# Editing a minibinder against a Streptomyces DUF6415 protein

The binder covers a mostly helical surface of its target, a DUF6415 family natural product biosynthesis protein from Streptomyces. Leucine, valine and alanine side chains form a nonpolar patch there, bordered by many arginines and a glutamate.

Target sequence: MSDTHVVLYDPLGLIEAELPLDRVPYEALVTAVLAWKDPDLEPRDYEQIALQLTGHARAVASDVQRYAAALPKNDGRGALAEVVLREADGRLSAPLERTARCAQNRARLVRALYTRLDRLTEAAPAAHPDHG

Starting sequence of the 94-residue minibinder: GPLPIPEQVDKVVEVLEKEHGVKPSKQLIQYVKELLEIIVEFAKDSENKPLIQSFTLNLGGKDIDFILTAVKEGGKKFLFVNVDGVELVFPIPN

Predicted complex (target, then binder):
Amino acid sequence: MSDTHVVLYDPLGLIEAELPLDRVPYEALVTAVLAWKDPDLEPRDYEQIALQLTGHARAVASDVQRYAAALPKNDGRGALAEVVLREADGRLSAPLERTARCAQNRARLVRALYTRLDRLTEAAPAAHPDHG
Amino acid sequence: GPLPIPEQVDKVVEVLEKEHGVKPSKQLIQYVKELLEIIVEFAKDSENKPLIQSFTLNLGGKDIDFILTAVKEGGKKFLFVNVDGVELVFPIPN
């Protein structure tokens, strides 16, 4: 794991087209990136990891936006989703840096987006009771 | 040292009840907990720039404005939580 390459599991990158999110390999990548202690990779390796995380973050954010849009305007889950989506827009619009920090910045965003997605899908269907 | 999330939640919920008449509920406590966790987590990446988020939440039929600001001052990080003008300040992890 300390060598200069990362094994990638989403070679097609088709998440936004019509395919389900390829969550498992990206969660493993996020976990590994956030566990780094004084990493010593080449700048281009950091760049490749950050690019992968950026693309995935955009795909998850698209799903978060879609599920949040189906909620009533004042639903608290919608407001929490908007906080994370606003942060995502800021981070993903920033220049990509070839550093461990940038990769971790993107990884933390992917994790935050998945947490929002889970909250939105837990209570989105009409099959749940409509009461507190 | 940093104030743990549950104590931060208690203080925010207290302000909501005392200042706005919003009764505590399991849903409110969970919502405030998640909000604070989101901001504290993102603040881990904010060394030189403040993190500022604002939004309005309808609680008990009342629109309540939140402004959350994570800043680093004097080598320590702080979270400012403004609830409709009432400001709380929490030390948070660097």

The binder meets this surface with its second helix and its first strand. Each variant below is compared with the parent sequence, meaning the best design up to that point, and all edited positions belong to the binder. Both the structures and the effects of the edits come from computation, with no experimental measurement.

## 1. What do E to Q at position 34 and K to A at position 44 do?

The variant ranks far worse. In the parent sequence, binder E34 forms salt bridges with target R116 and R119, whereas neutral Q34 offers these arginines only a hydrogen bond to R116. A44 removes a positive charge from beside target R108, but also the packing against it. The binder shifts, its E41 losing target R108 and its E47 pairing with target R101. Lost charge pairing is a plausible cause, though neither edit is isolated.

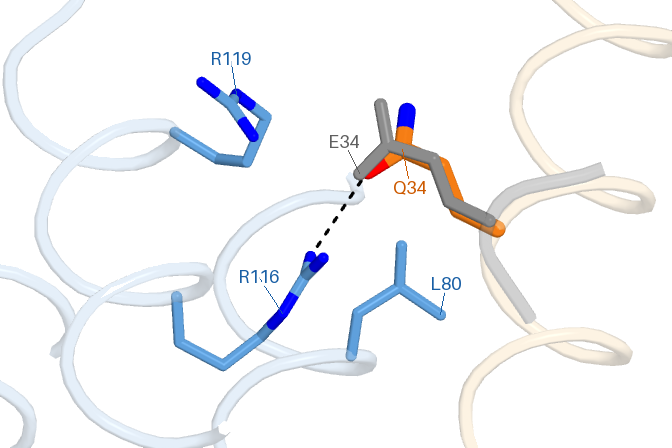
E to Q at position 34 near target L80, R116 and R119, with the old side chain gray, the new one orange and target residues blue. In every panel, a dashed line is a polar contact in that particular model; the text goes by what most predictions agree on, which may be fewer bonds.

## 2. How does F to L at position 42 fare?

It ranks about the same and is not kept. Binder F42 lies against target V84, E87, R91, L109 and A112. The smaller leucine retains E87 and R91, including the backbone hydrogen bond to R91, while binder L51 settles against target E87. That added packing may offset the shorter reach.

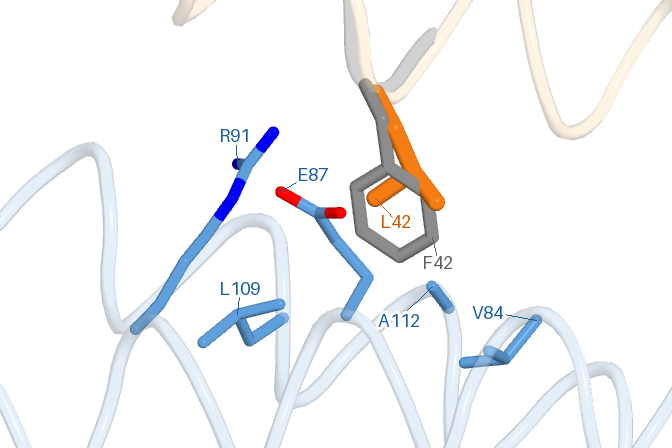
F to L at position 42, with target V84, E87, R91, L109 and A112.

## 3. What follows from L to R at position 51?

This edit is predicted to weaken binding. Binder L51, on the strand, only grazes target E87, and arginine makes a salt bridge with it. The new contact does not explain the decline, but a positive charge among the target's arginines may cost more than the bridge returns.

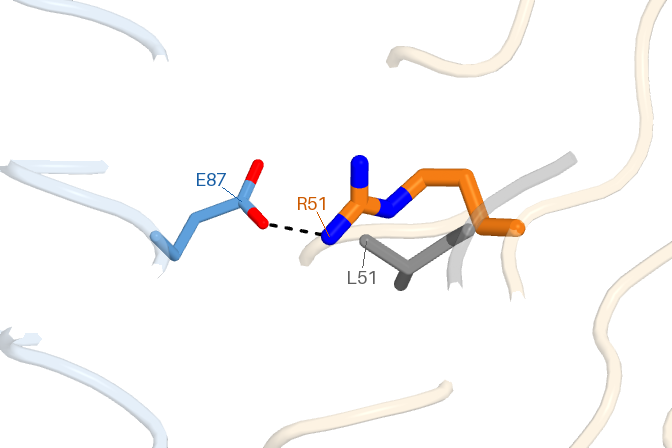
L to R at position 51, beside target E87.

## 4. What happens with Y to R at position 31?

The variant ranks far worse. Binder Y31, on the helix, rests against target G76, where the lack of a side chain lets a flat ring approach the backbone. Arginine finds no stable contact, and the binder sits differently. Losing the ring and adding charge near a positive surface probably both contribute.

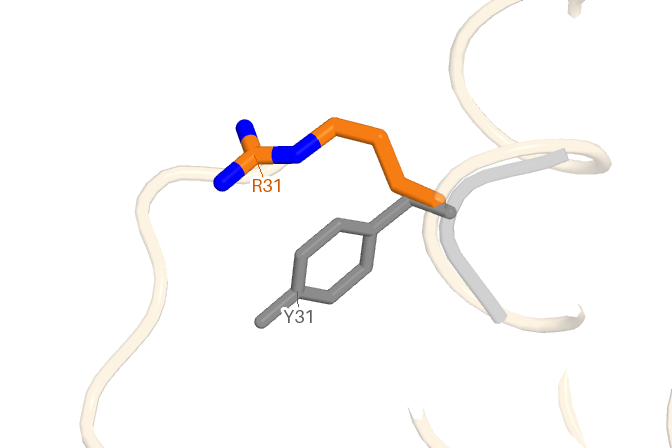
Y to R at position 31, with the old binder laid onto the new pose and no target residue near enough to draw.

## 5. How do E to R at position 34, L to E at 35, D to K at 45 and L to I at 57 combine?

They are predicted to weaken binding greatly, and the binder cannot be placed reliably. Two edits reverse charges that pair with the target: binder E34 with R116 and R119, and binder D45 with R91 and R108. Position 35 gains a charge where leucine meets target L80, while binder L57 only brushes target A79 to begin with. Repulsion is a likely factor, but the blame cannot be divided.

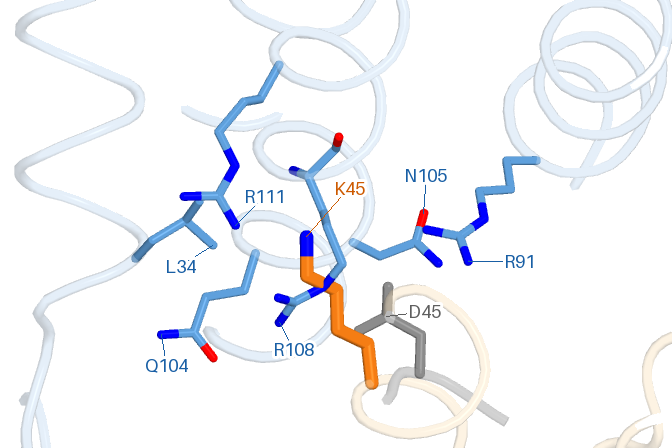
D to K at position 45, overlaid on the parent's pose near target R91, N105, R108 and R111.

## 6. What does L to Y at position 51 do?

It ranks better and becomes the parent sequence. Where leucine hardly reaches target E87, tyrosine lies against it and forms a hydrogen bond. Binder E47 also gains a salt bridge with target R101. Tyrosine may suit this site better than arginine because it engages the glutamate without adding positive charge.

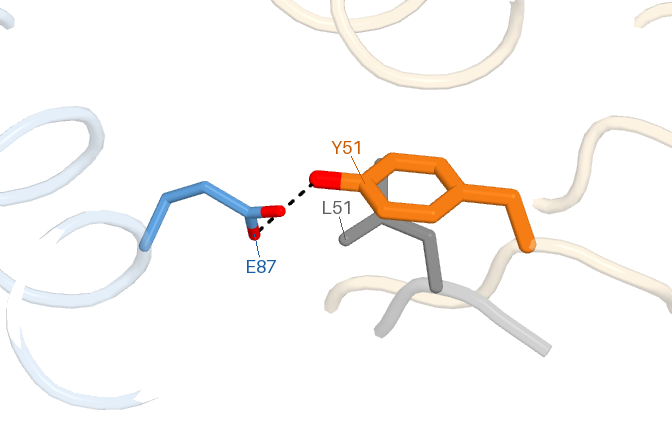
L to Y at position 51, beside target E87.

## 7. What comes of Y to V at position 31, E to R at 41, D to E at 45 and F to I at 55?

This variant ranks far worse, with no dependable model of the complex. It removes the rings that cover target G76 and L80 (binder Y31) and target V83 (binder F55). It also puts arginine where binder E41 pairs with target R108 and R111, inviting repulsion. Position 45 keeps its charge on a longer side chain. Any of these could contribute.

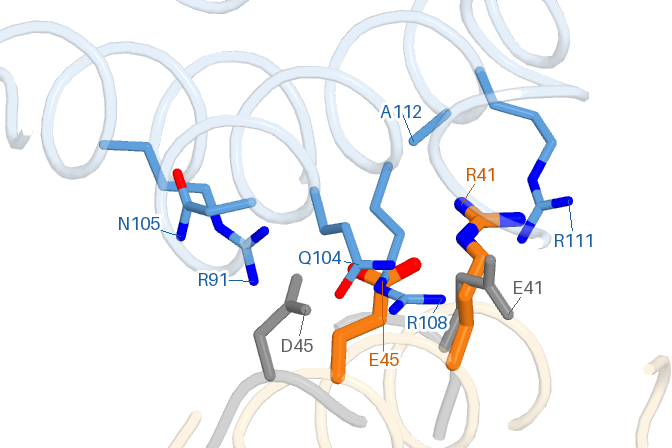
D to E at position 45 and E to R at 41, overlaid on the parent's pose near target R91, N105, R108 and R111.

## 8. How do E to Q at position 34, L to V at 35, F to R at 42 and D to E at 45 fare?

Predicted binding is much weaker, and the binder's placement is uncertain. Judging from the parent sequence, Q34 gives up the charge facing target R116 and R119, V35 has less reach toward target L80, and E45 lengthens the acid facing target R91 and R108. R42 brings positive charge to a largely nonpolar site beside target R91, a likely mismatch that is not tested alone.

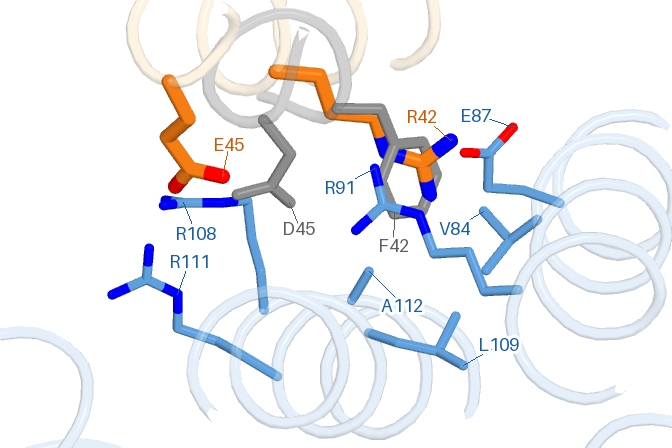
F to R at position 42 and D to E at 45, overlaid on the parent's pose near target V84, E87, R91 and R108.

## 9. What is the effect of Y to S at position 31 with D to L at position 45?

The pair ranks worse. Small S31 only skims target G76, R77 and L80, where tyrosine sits against G76 and L80. L45 still lies along target R91 and R108, but loses the salt bridges and the backbone hydrogen bond to target R101. Binder E41 loses its salt bridges too. New contacts from binder S46 to target R91 and binder N58 to target K73 apparently do not compensate.

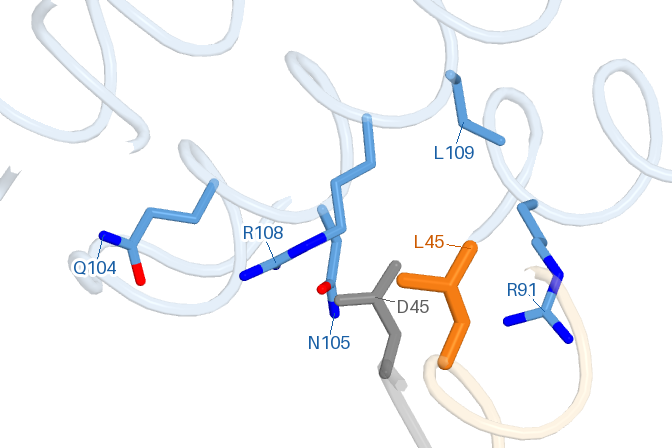
D to L at position 45, with target R91, Q104, N105, R108 and L109.

## 10. What happens with Y to L at position 31, E to Q at 34, I to L at 38 and F to Y at 42?

The variant ranks far worse. In the parent sequence, these helix residues cover a stretch of the target from G76 and L80 to V84 and R91, with binder E34 bridging to target R116 and R119. Now the binder adopts another orientation, and none of them holds a steady contact. Modest substitutions along one helical face may add up to a poor fit.

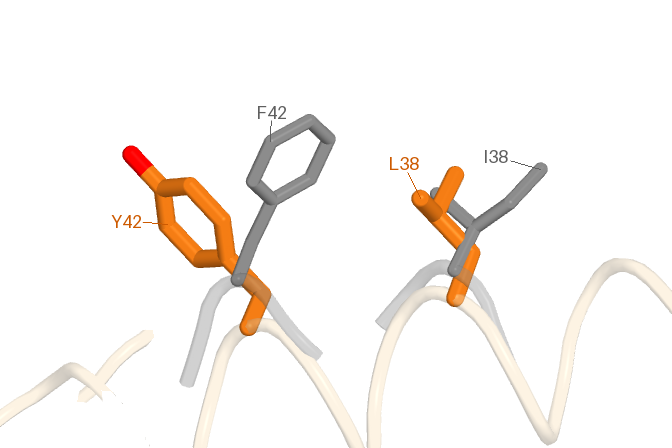
F to Y at position 42 and I to L at 38, with the old binder laid onto the new pose and no target residue near enough to draw.

## 11. What do E to L at position 34 and Q to Y at position 53 do?

They are predicted to weaken binding sharply, leaving no trustworthy bound arrangement. Leucine cannot reproduce the salt bridges from binder E34 to target R116 and R119, and bulky tyrosine may disrupt the hydrogen bond from binder Q53 to target E87. Removing E34 again accompanies a large decline, though again not as a lone edit.

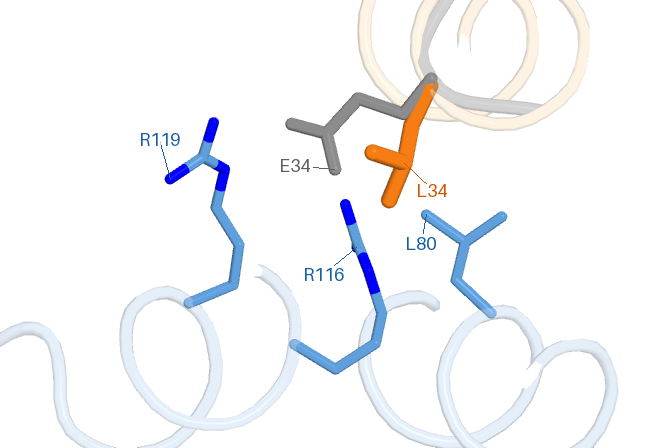
E to L at position 34, overlaid on the parent's pose near target L80, R116 and R119.

## 12. How does L to F at position 35 fare with E to A at position 47?

The combination ranks worse. F35 keeps leucine's contact with target L80 and adds V83, and binder F55 gains target R86. However, A47 loses the loop's salt bridge to target R101, and binder E41 parts from target R108. The lost charge pairs may outweigh the added packing, or the larger ring may displace the helix.

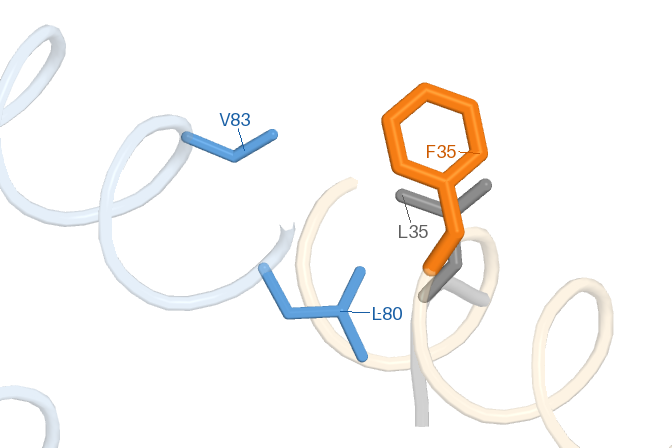
L to F at position 35, with target L80 and V83.

## 13. What follows from L to E at position 28 and V to I at position 32?

These edits are predicted to strengthen binding, and both join Y51 in the parent sequence. Neither helix position touches the target consistently, before or after, so contacts do not explain the gain. Longer-range attraction between binder E28 and the arginine-rich surface is one possibility.

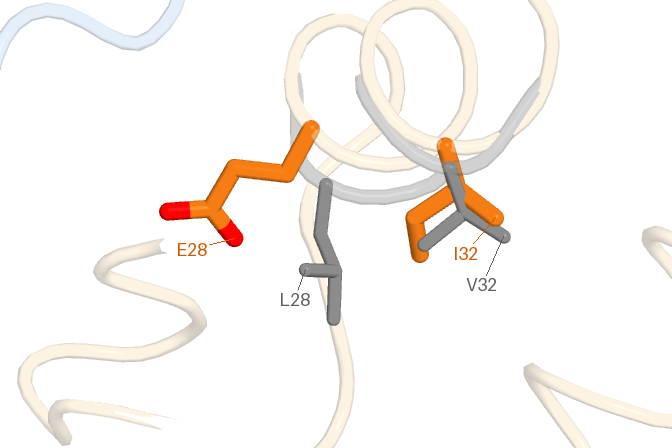
L to E at position 28 and V to I at 32, with no target residue near enough to draw.

## 14. How do Y to H at position 31, E to K at 41, F to V at 42 and S to Y at 46 combine?

Together they rank far worse, and no convincing complex emerges. H31 shrinks the ring that covers target G76, R77 and L80, and V42 removes the one that reaches target L109 and A112. K41 reverses the charge facing target R108 and R111, while Y46 adds bulk near target R101. Poorer packing and repulsion are both plausible.

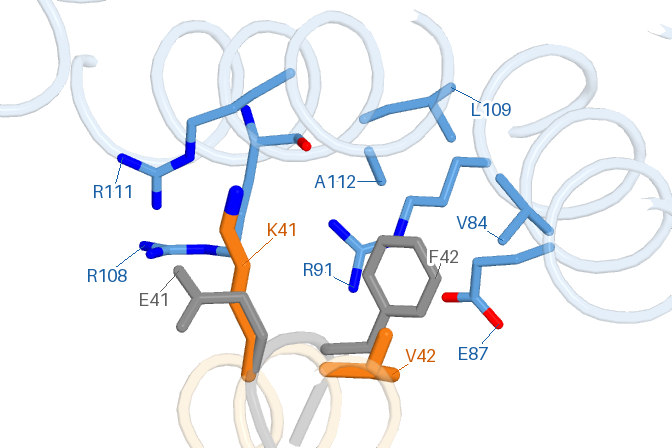
F to V at position 42 and E to K at 41, overlaid on the parent's pose near target V84, R91, R108, R111 and A112.

## 15. What does G to D at position 74 do?

The ranking is essentially unchanged, and the edit is not kept. This binder loop position has no stable target contact with either residue. Extra negative charge, it seems, does not help just anywhere.

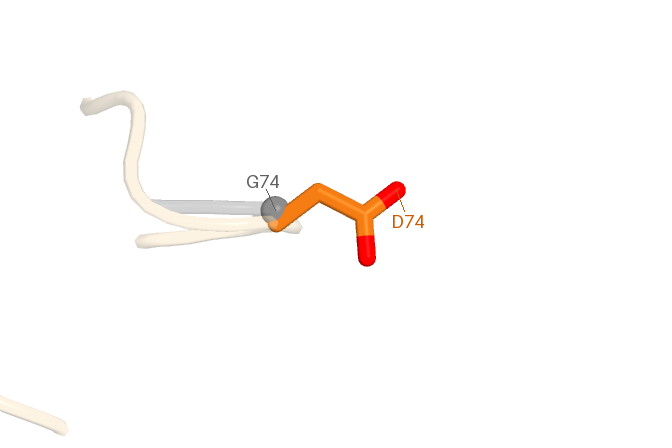
G to D at position 74, with no target residue near enough to draw.

## 16. What is the effect of I to L at position 38?

Predicted binding stays about level, so the parent sequence stands. Binder I38 touches target V84 and R116, whereas leucine touches V83 and V84. Binder Y31 trades packing against target L80 for a hydrogen bond to target D75, and binder Q53 gains target V83. The nonpolar patch appears to accept either shape.

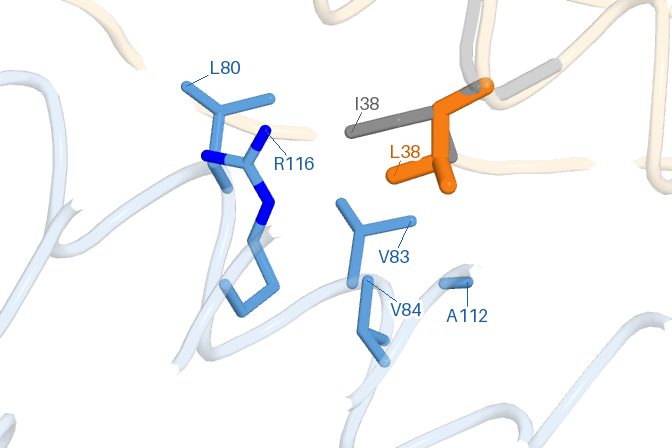
I to L at position 38, with target L80, V83, V84, A112 and R116.

## 17. How does D to Q at position 45 fare?

It ranks about the same and is not carried forward. Glutamine exchanges the salt bridges to target R91 and R108 for a hydrogen bond to R91, while still lying against both. Binder E41 loses its salt bridges and binder F42 its backbone hydrogen bond. New packing may compensate, from binder L35 to target A79 and from binder I39 and Q53 to target V83.

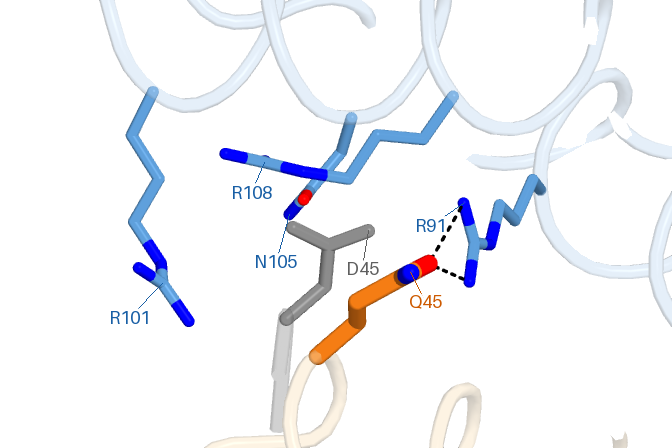
D to Q at position 45, with target R91, R101, N105 and R108.

## 18. What comes of I to V at position 32, S to V at 46, Y to L at 51 and F to T at 55?

The variant ranks better, and all four edits are kept. T55 retains the contact that phenylalanine makes with target V83, and binder Q53 now touches V83 too. Binder V32 and V46 have no steady target contacts. L51 gives up the hydrogen bond to target E87, binder E47 loses target R101, and binder K44 comes near the like charge of target R111. These contacts do not account for the gain, and no single edit can be credited.

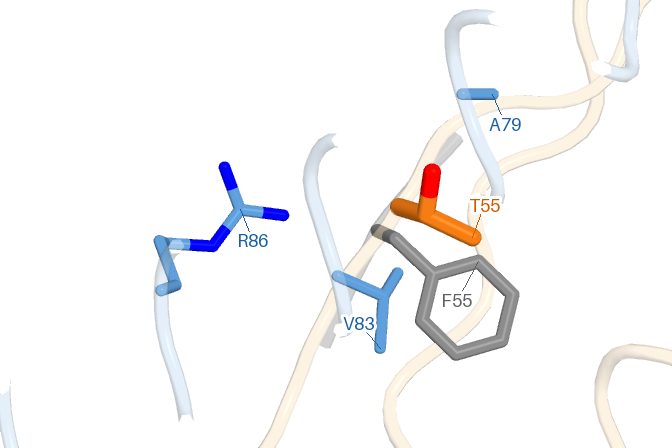
F to T at position 55, with target A79, V83 and R86.

## The best design and what this target wants

Variant 18 is the best overall and ranks far better than the start. With positions 32 and 51 back to their original residues, its net edits are L to E at position 28, S to V at position 46 and F to T at position 55. Its interface is predicted with confidence.

Final sequence: GPLPIPEQVDKVVEVLEKEHGVKPSKQEIQYVKELLEIIVEFAKDVENKPLIQSTTLNLGGKDIDFILTAVKEGGKKFLFVNVDGVELVFPIPN

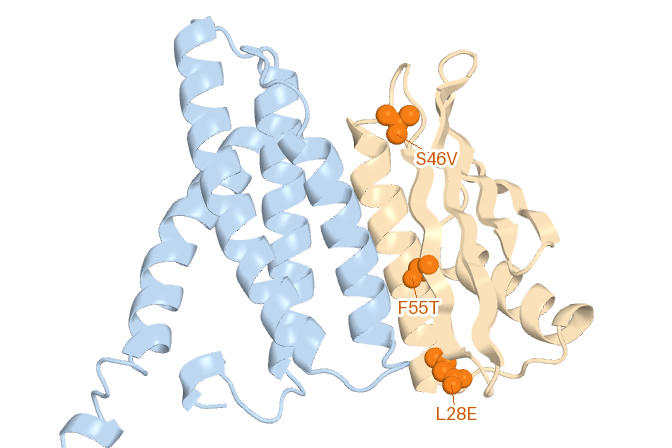
The whole final complex, with the target pale blue, the binder pale orange and side chains that differ from the start as orange spheres.

The predictions favor a binder helix that lays nonpolar side chains along the target's patch. Binder Y31 covers target G76, R77 and L80, binder L35 and I38 meet target L80, and binder I38 and F42 meet target V84. Leucine is tolerated at 38 or 42 individually, while every variant replacing Y31 ranks lower.

Around that patch, they favor acidic or polar partners for the arginines: binder E34 for target R116 and R119, binder E41 for target R108 and R111, and aspartate or glutamine at 45 for target R91 and R108. Support for E34 and E41 comes only from combined edits, and variant 17 shows that some salt bridges are dispensable. On the strand, binder Q53 and S54 supply hydrogen bonds around target R86 and E87, position 51 accepts tyrosine or leucine, and position 55 can meet target V83 without a ring.

The predictions argue against arginine at 31 or 51 and, less directly, against positive charges at 34, 41, 42 or 45. They also disfavor replacing several of the helix's contact residues at once, even with similar side chains.